Mutating a nanobody against a DUF3224 domain-containing protein

The nanobody covered a surface of beta strands and adjoining loops on its target, a DUF3224 domain-containing protein from Pseudomonadota. The strands presented methionines, leucines, small residues and an arginine, while the loops carried several acidic side chains. Most of the binder's contacts came from CDR2 and CDR3.

Target sequence: MQNTATGTFDVKLTPIGSDDGPIGGMSIDKTFRGDLQGTSAGQMLAFRSGVEGSAGYVAMERVTATLGGKQGSFILQHSGLMDKGTPSLTVVVVPDSASDGLTGLTGTMTIDALQDRHDYVFRYKL

Starting nanobody: EVQLLESGGGEVQPGGSLRLSCAASGFTVSGAFLSWYRQAPGKQREWVSTIIFFGLKDYAESVKGRFTISRDNAKNTLYLQMSSLRAEDTAVYYCAKAKPGSGFNFENPSNVEYWGQGTLVTVKP

Co-folded model of the target and the binder:
């Protein structure tokens, strides 16, 4: 019933507009490789406190990809916190956001961003 | 005290590769906003790349696709992997740490609180 897809992605951030406030906006573009093959585009809001290593972000991104031989799109929602350098991250498929061959997709993604690589493990039901 | 110590510079032929390292002490790299800047002879210091929390990265257009910023939290070290080097990449390269609470305008050097002393990269003609 539950499936696992693994792989890596590259990510590029681009600031959106002028950043004269404490909350920054950025666009996100990713390329996924491995069991999930495709791209995504999305947006991120982030805040960085005056305490070193303490910050948070939220993001939404539309993934357009092939997964398990099926093609479609879906939305991932991110909630990330860094507490004095210690990360916690939740990434989930937004309910009923998937289309085409991926209609009905649910799942969660874990991301390991150590070194120069972003490794994902996507646990999903289709 | 915070220190940033760059190494790995040197001479290289066009098309070649180098990996720069920046050993950090006095703070933990995993939560910091860390950047590389460079300064060519007779020019202003320019932003090259920034890495922030969760390994998110951005690059100057002139190096995109050729340079990769990364860090190793266990070694408390920032890296810049440079490939397809060109004569215009010749510069002193600086590691930089942004102030806690600084904004997300990565190109603005006024957000930097600590600079390394630099390492020279020379791309031969």

All structures and rankings were computer predictions of binding, based on how a model judged the interface, and none was measured. Residues were numbered sequentially along each chain, not by an antibody scheme. Every mutant was made from the working design, the best nanobody up to that point, and compared with it.

1. S30Y enlarged a CDR1 serine that had only grazed target G85. The mutant ranked about the same as the working design and was not kept. The tyrosine lay against target M82, P87 and L114, while binder K64 lost its contact with target K12. The extra packing brought no net predicted benefit.

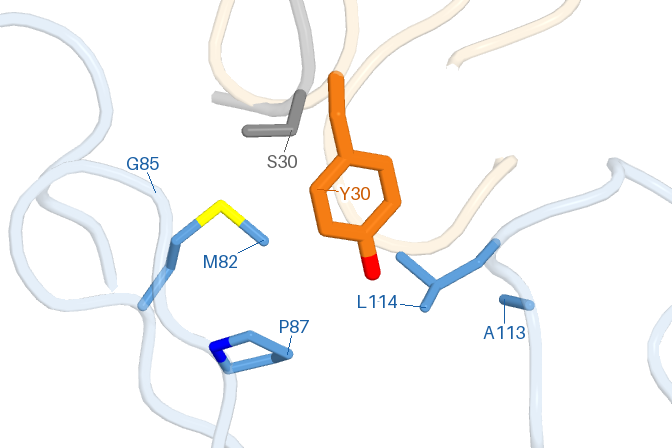
S30Y, with the old side chain in gray, the new one in orange, and target residues including M82, P87 and L114 in blue. Here and below, any dashes link polar atoms that lie close in one sampled model; the discussion ignores those that don't recur across predictions.

2. F104E put a glutamate in place of a CDR3 phenylalanine that had rested on target G24, M26, A46, F47 and R48. This mutant ranked far worse. It could not be placed on the target with confidence, so no new contacts could be read. A carboxylate was probably a poor substitute for a flat ring on this largely nonpolar patch, even with an arginine nearby.

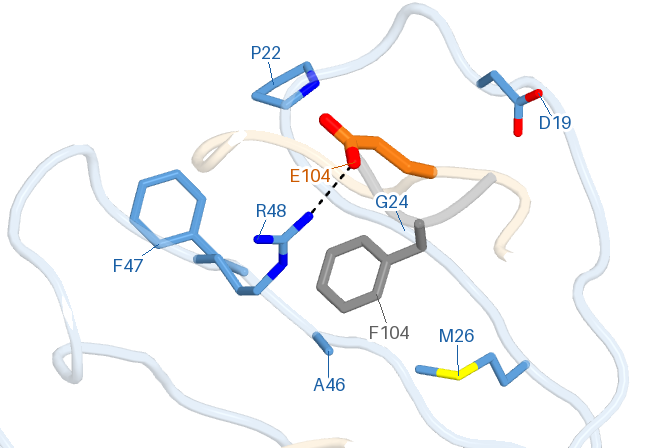
F104E beside target G24, M26, A46, F47 and R48.

3. L56D and S102D introduced two aspartates. In CDR2, L56 had nestled against target V11, L13 and M44, and in CDR3, S102 had hydrogen-bonded to target R48. The pair ranked far worse, and again no reliable binding pose emerged. Burying a charge among the leucine's hydrophobic partners was a plausible cause, although the two mutations were not separated.

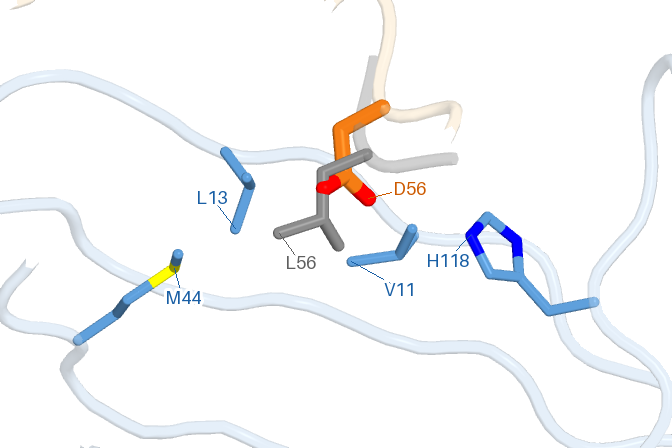
L56D with target V11, L13, M44 and H118.

4. K99D reversed the charge of a CDR3 residue whose backbone had hydrogen-bonded to target R48. The ranking hardly moved, and the lysine stayed. D99 made the same bond, binder P100 gained a backbone bond to target R48, and binder G101 lost its bond with target S49. Because position 99 met the target through its main chain, its side chain probably mattered little.

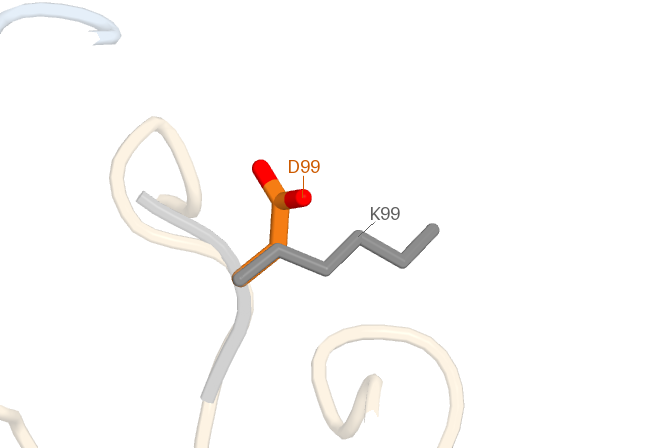
K99D, with no target residue close enough to be drawn.

5. G31E and G55N gave side chains to two glycines. G31 in CDR1 had brushed target E52 and G53, and G55 in CDR2 had made a backbone hydrogen bond to target H118. The double mutant ranked better and became the working design. E31 lay against target G53 and G85 and formed a main-chain hydrogen bond with the former, while N55 bonded to the backbone of target A113 and Q115. Either new attachment to the target's loops could have accounted for the gain, or both.

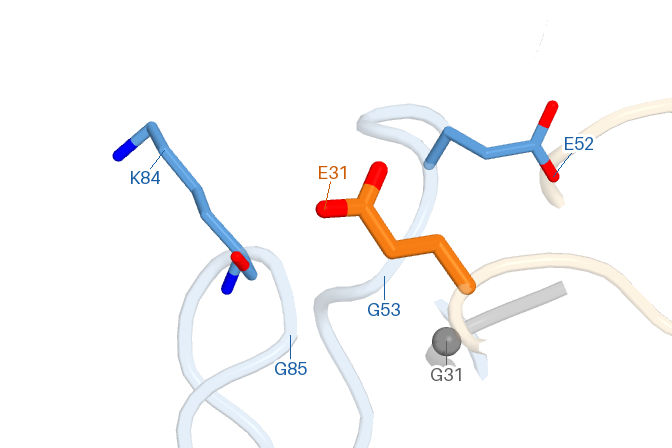
G31E near target E52, G53, K84 and G85.

6. F33Y added a hydroxyl to a CDR1 ring that had leaned on target R48, and F104G removed the ring covering target G24, M26, A46, F47 and R48. Together they ranked far worse. Y33 still met target R48, but G104 made only glancing contact, and among other shifts binder K57 lost its backbone bond with target L13. The uncovered patch seemed the likelier cause, though a cost from F33Y could not be excluded.

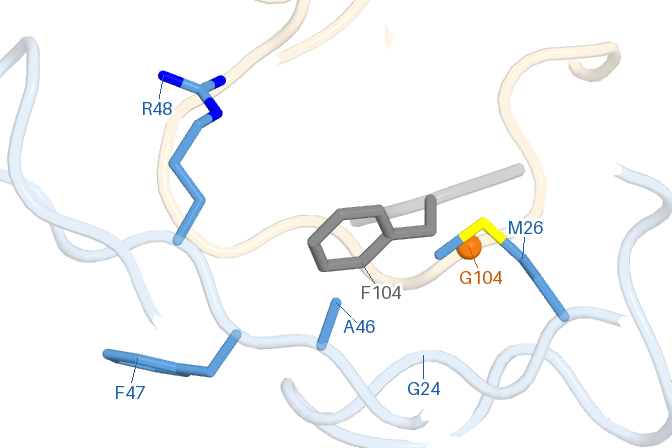
F104G with target G24, M26, A46, F47 and R48.

7. A32Y placed a large ring at a CDR1 position that had only just reached target R48 and E52. It ranked far worse than the working design. Y32 packed against target E52, but binder E31 lost both its hydrogen bond and its packing with target G53, and binder F54 came away from target L81. The tyrosine may have been too bulky to fit without displacing its neighbors.

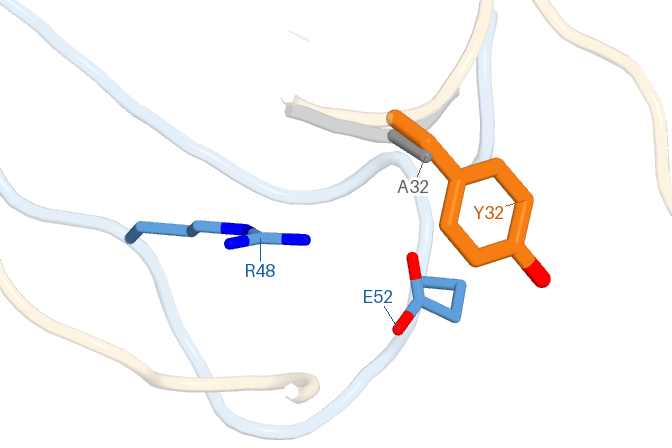
A32Y next to target R48 and E52.

8. K97N and F104M both altered CDR3, where K97 had formed a salt bridge with target E52 and F104 had spanned the patch from target G24 and M26 to R48. The result ranked worse. N97 found no stable partner, and M104 reached target G24 and M26 but not A46, F47 or R48. CDR2 also lost contacts with target L13 and L81. The missing charge pair and the narrower coverage by methionine could each have contributed.

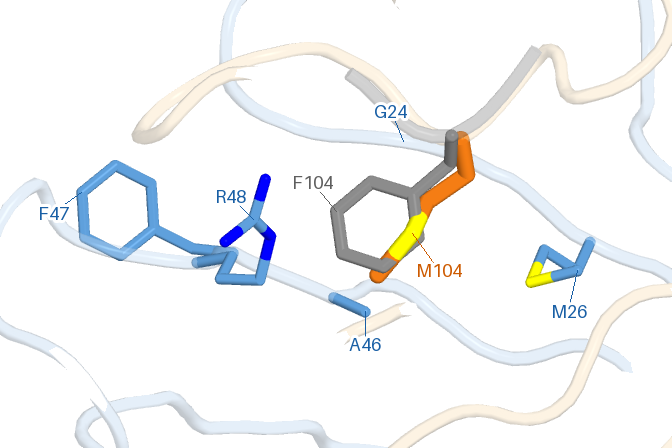
F104M alongside target G24, M26, A46, F47 and R48.

9. A98S added a hydroxyl to a CDR3 alanine that had been in marginal contact with target R48. This mutant ranked better, and the mutation was carried forward with G31E and G55N. S98 hydrogen-bonded to target R48, with no other contacts changing. Serine probably suited the site because it offered the arginine a polar partner while adding very little bulk.

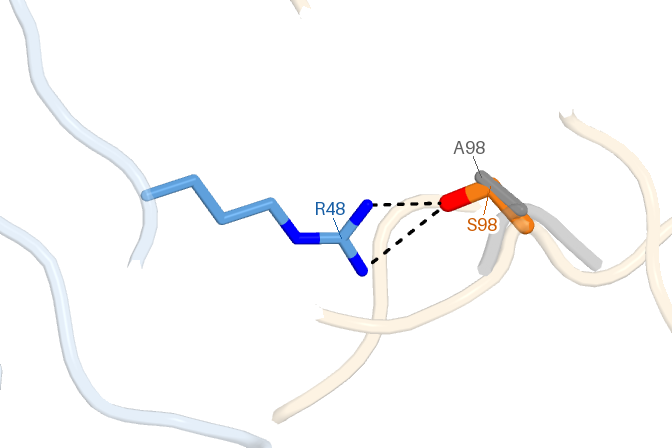
A98S beside target R48.

10. K57H replaced a CDR2 lysine that had formed a salt bridge with target D116 in the working design. The two designs ranked about level, so the lysine remained. H57 hydrogen-bonded to the backbone of target V11 and paired its own backbone with target L13, while binder S70 came against target D116. Either these contacts offset the lost salt bridge or the bridge had been worth little.

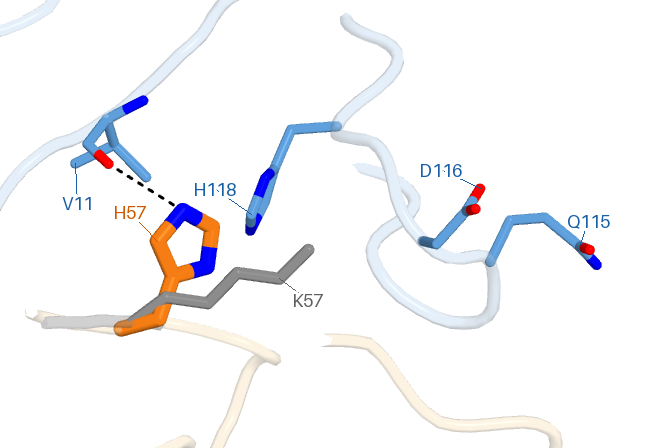
K57H among target V11, Q115, D116 and H118.

11. F104Y and F106V changed two CDR3 phenylalanines, the first of which had covered target G24, M26, A46, F47 and R48, and the second target P15. The combination ranked far worse. Y104 held most of the patch but lost target R48, and V106 made no lasting contact. A poorly accommodated hydroxyl, the loss of a ring against the proline, or both may have been responsible, though the modest contact changes did not fully explain so large a drop.

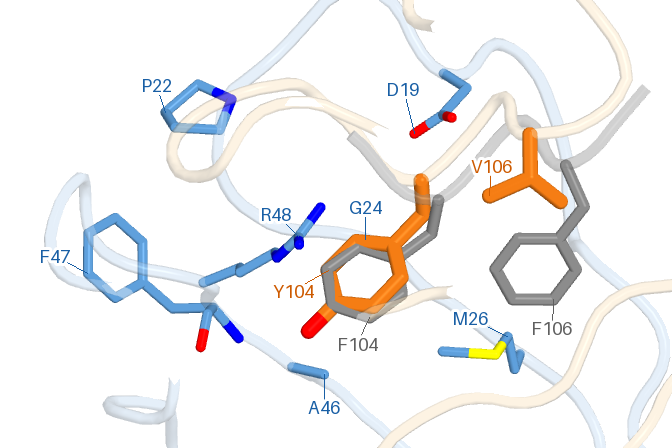
F104Y and F106V, with target residues including G24, M26, A46, F47 and R48.

12. N105K brought a positive charge to a CDR3 position that had skimmed target S18 and D20. The ranking was essentially unchanged, and the mutation was set aside. K105 lay along both residues and bonded to target D20 through its backbone, but formed no salt bridge. Contacts on this loop were perhaps too exposed to water to add much.

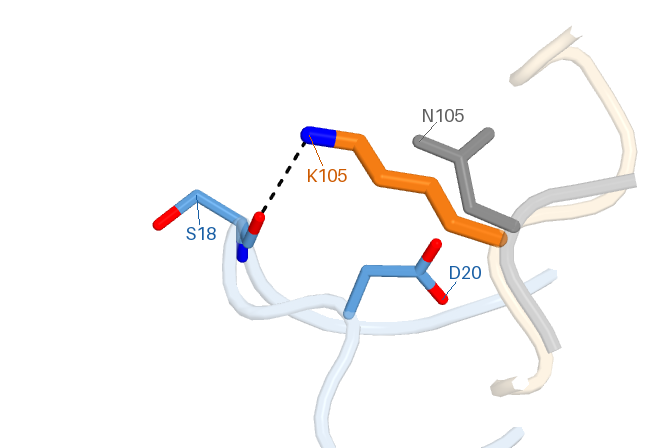
N105K near target S18 and D20.

13. L56N exchanged the CDR2 leucine seated on target V11, L13 and M44 for a polar residue of similar size. The mutant ranked worse. N56 retained only target L13, and a new contact between binder F53 and target A46 did not make up the difference. This single mutation suggested that the site needed a nonpolar side chain, in keeping with the earlier mutant containing L56D.

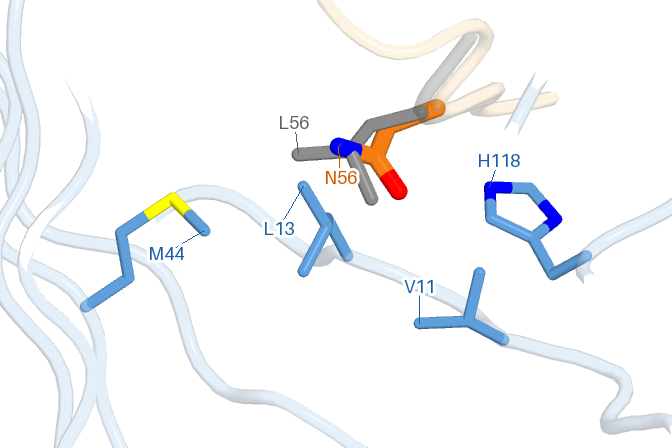
L56N with target V11, L13, M44 and H118.

14. F53L and L56I reshaped two hydrophobic CDR2 residues. F53 had sat against target M44, A55 and Y57, and L56 against target V11, L13 and M44. This pair ranked far worse. L53 touched target M82 instead, and I56 kept only target V11 and L13, although binder D58 gained a salt bridge with target K12. Neither mutated residue reached target M44, suggesting that shape mattered as well as hydrophobicity, but the loss could not be assigned to either alone.

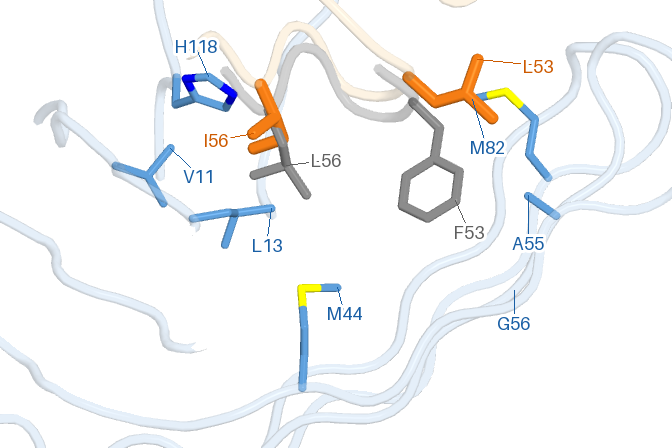
F53L and L56I, with target residues including V11, L13, M44, A55 and M82.

15. P100A removed the ring of a CDR3 proline that had rested on target G50 and E52. The mutant ranked neither better nor worse, and the proline was retained. Alanine touched the same residues, so the rigidity of proline did not appear necessary there.

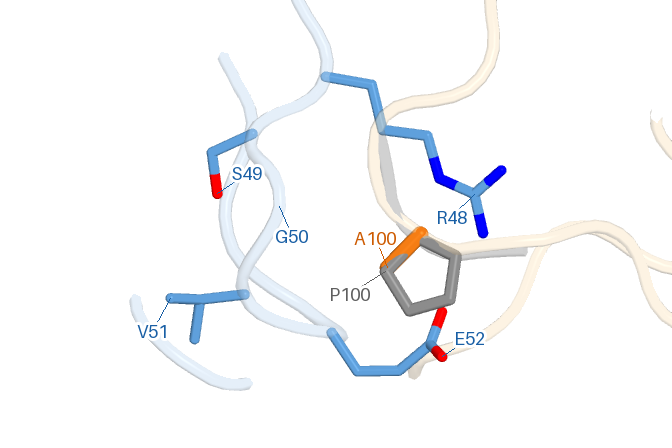
P100A beside the target stretch from R48 to E52.

16. D58V swapped a CDR2 aspartate, which had lightly touched target L13, T14 and P15, for a branched nonpolar residue. It ranked far better and joined the working design. V58 packed against target L13, P15 and M26. Binder W47 also gained contact with target P15, binder N55 made a backbone bond to target H118, and binder F53 traded target M44 for A46, while binder E31 lost its bond with target G53. Valine probably filled a hydrophobic site where a carboxylate had been costly to bury.

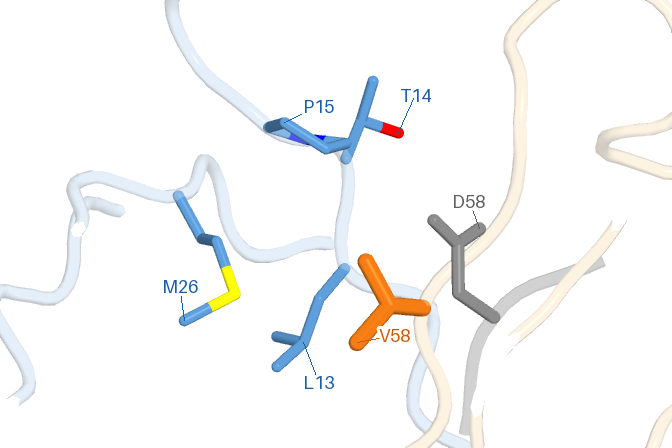
D58V with target L13, T14, P15 and M26.

17. S102L replaced the CDR3 serine at position 102, which had hydrogen-bonded to target R48. The ranking held steady, and the mutation was not adopted. L102 scarcely reached the arginine, binder V58 gained contact with target T14, and binder N105 stopped packing against target S18 and D20. The hydrogen bond seemed dispensable, perhaps because other binder residues still engaged the arginine.

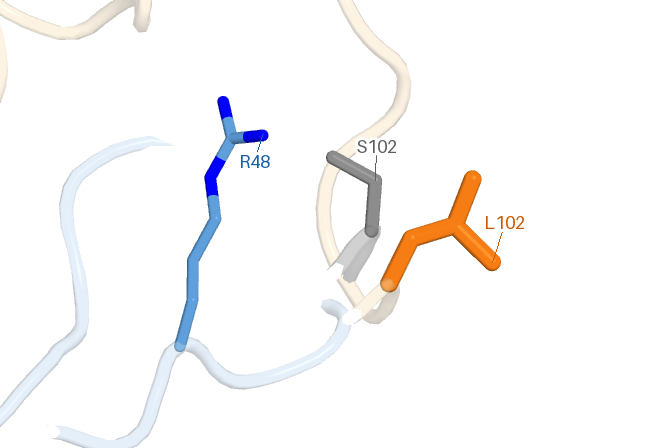
S102L next to target R48.

18. K57S shortened the CDR2 lysine that had paired its backbone with target L13 and formed a salt bridge with target D116. This mutant ranked on a par with the working design, which stayed as it was. S57 preserved the backbone bond but not the salt bridge, and binder N55 lost its bond to target H118. Taken with K57H, this suggested that the side chain and its charge contributed little.

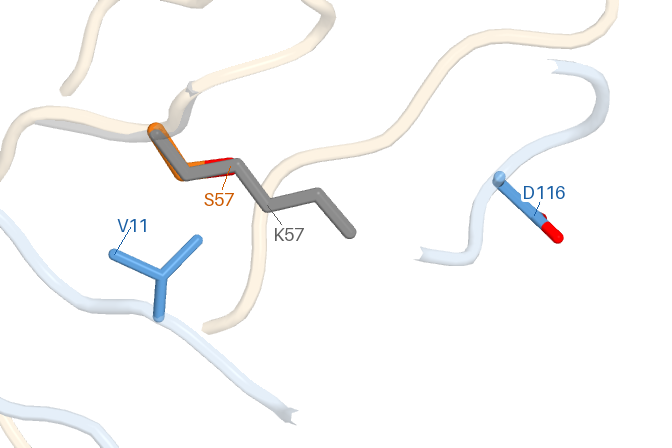
K57S near target V11 and D116.

The best design overall was mutant 16, which carried G31E, G55N, D58V and A98S. It ranked far better than the starting nanobody, and its interface was predicted with confidence.

Final nanobody: EVQLLESGGGEVQPGGSLRLSCAASGFTVSEAFLSWYRQAPGKQREWVSTIIFFNLKVYAESVKGRFTISRDNAKNTLYLQMSSLRAEDTAVYYCAKSKPGSGFNFENPSNVEYWGQGTLVTVKP

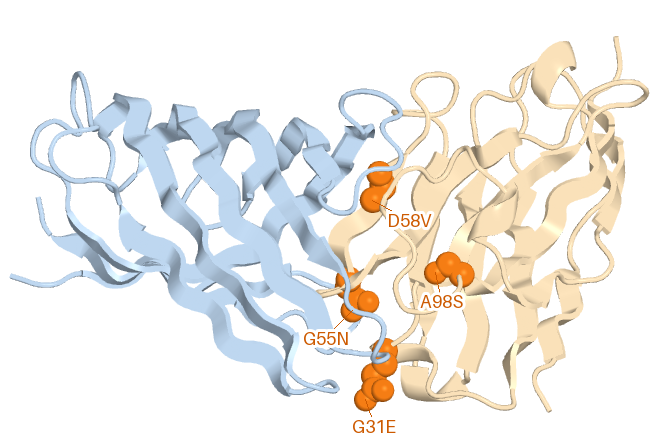
The whole final complex, with the target in pale blue, the binder in pale orange and the side chains that differ from the start as orange spheres.

The predictions favored a binder that covered the target's strands with well-fitted nonpolar side chains. In CDR2, that meant L56 on target V11, L13 and M44, and V58 on target L13, P15 and M26, with the rings of binder F53 and F54 around target Y57. In CDR3, it meant F104 across target G24, M26, A46, F47 and R48. Every mutant lacking that phenylalanine ranked worse or far worse, although only F104E was tested alone.

Around this core, the predictions favored a small hydrogen-bonding residue at binder position 98 for target R48, and binder E31 and N55, tested only together, against the target's loops. Binder positions 30, 57, 99, 100, 102 and 105 tolerated the mutations tried without benefiting from them. The changes to avoid, for predicted binding, were charged or polar side chains at binder positions 56, 58 and 104, a bulky ring at 32, and reshaping 53 and 56 together, even with other hydrophobic residues.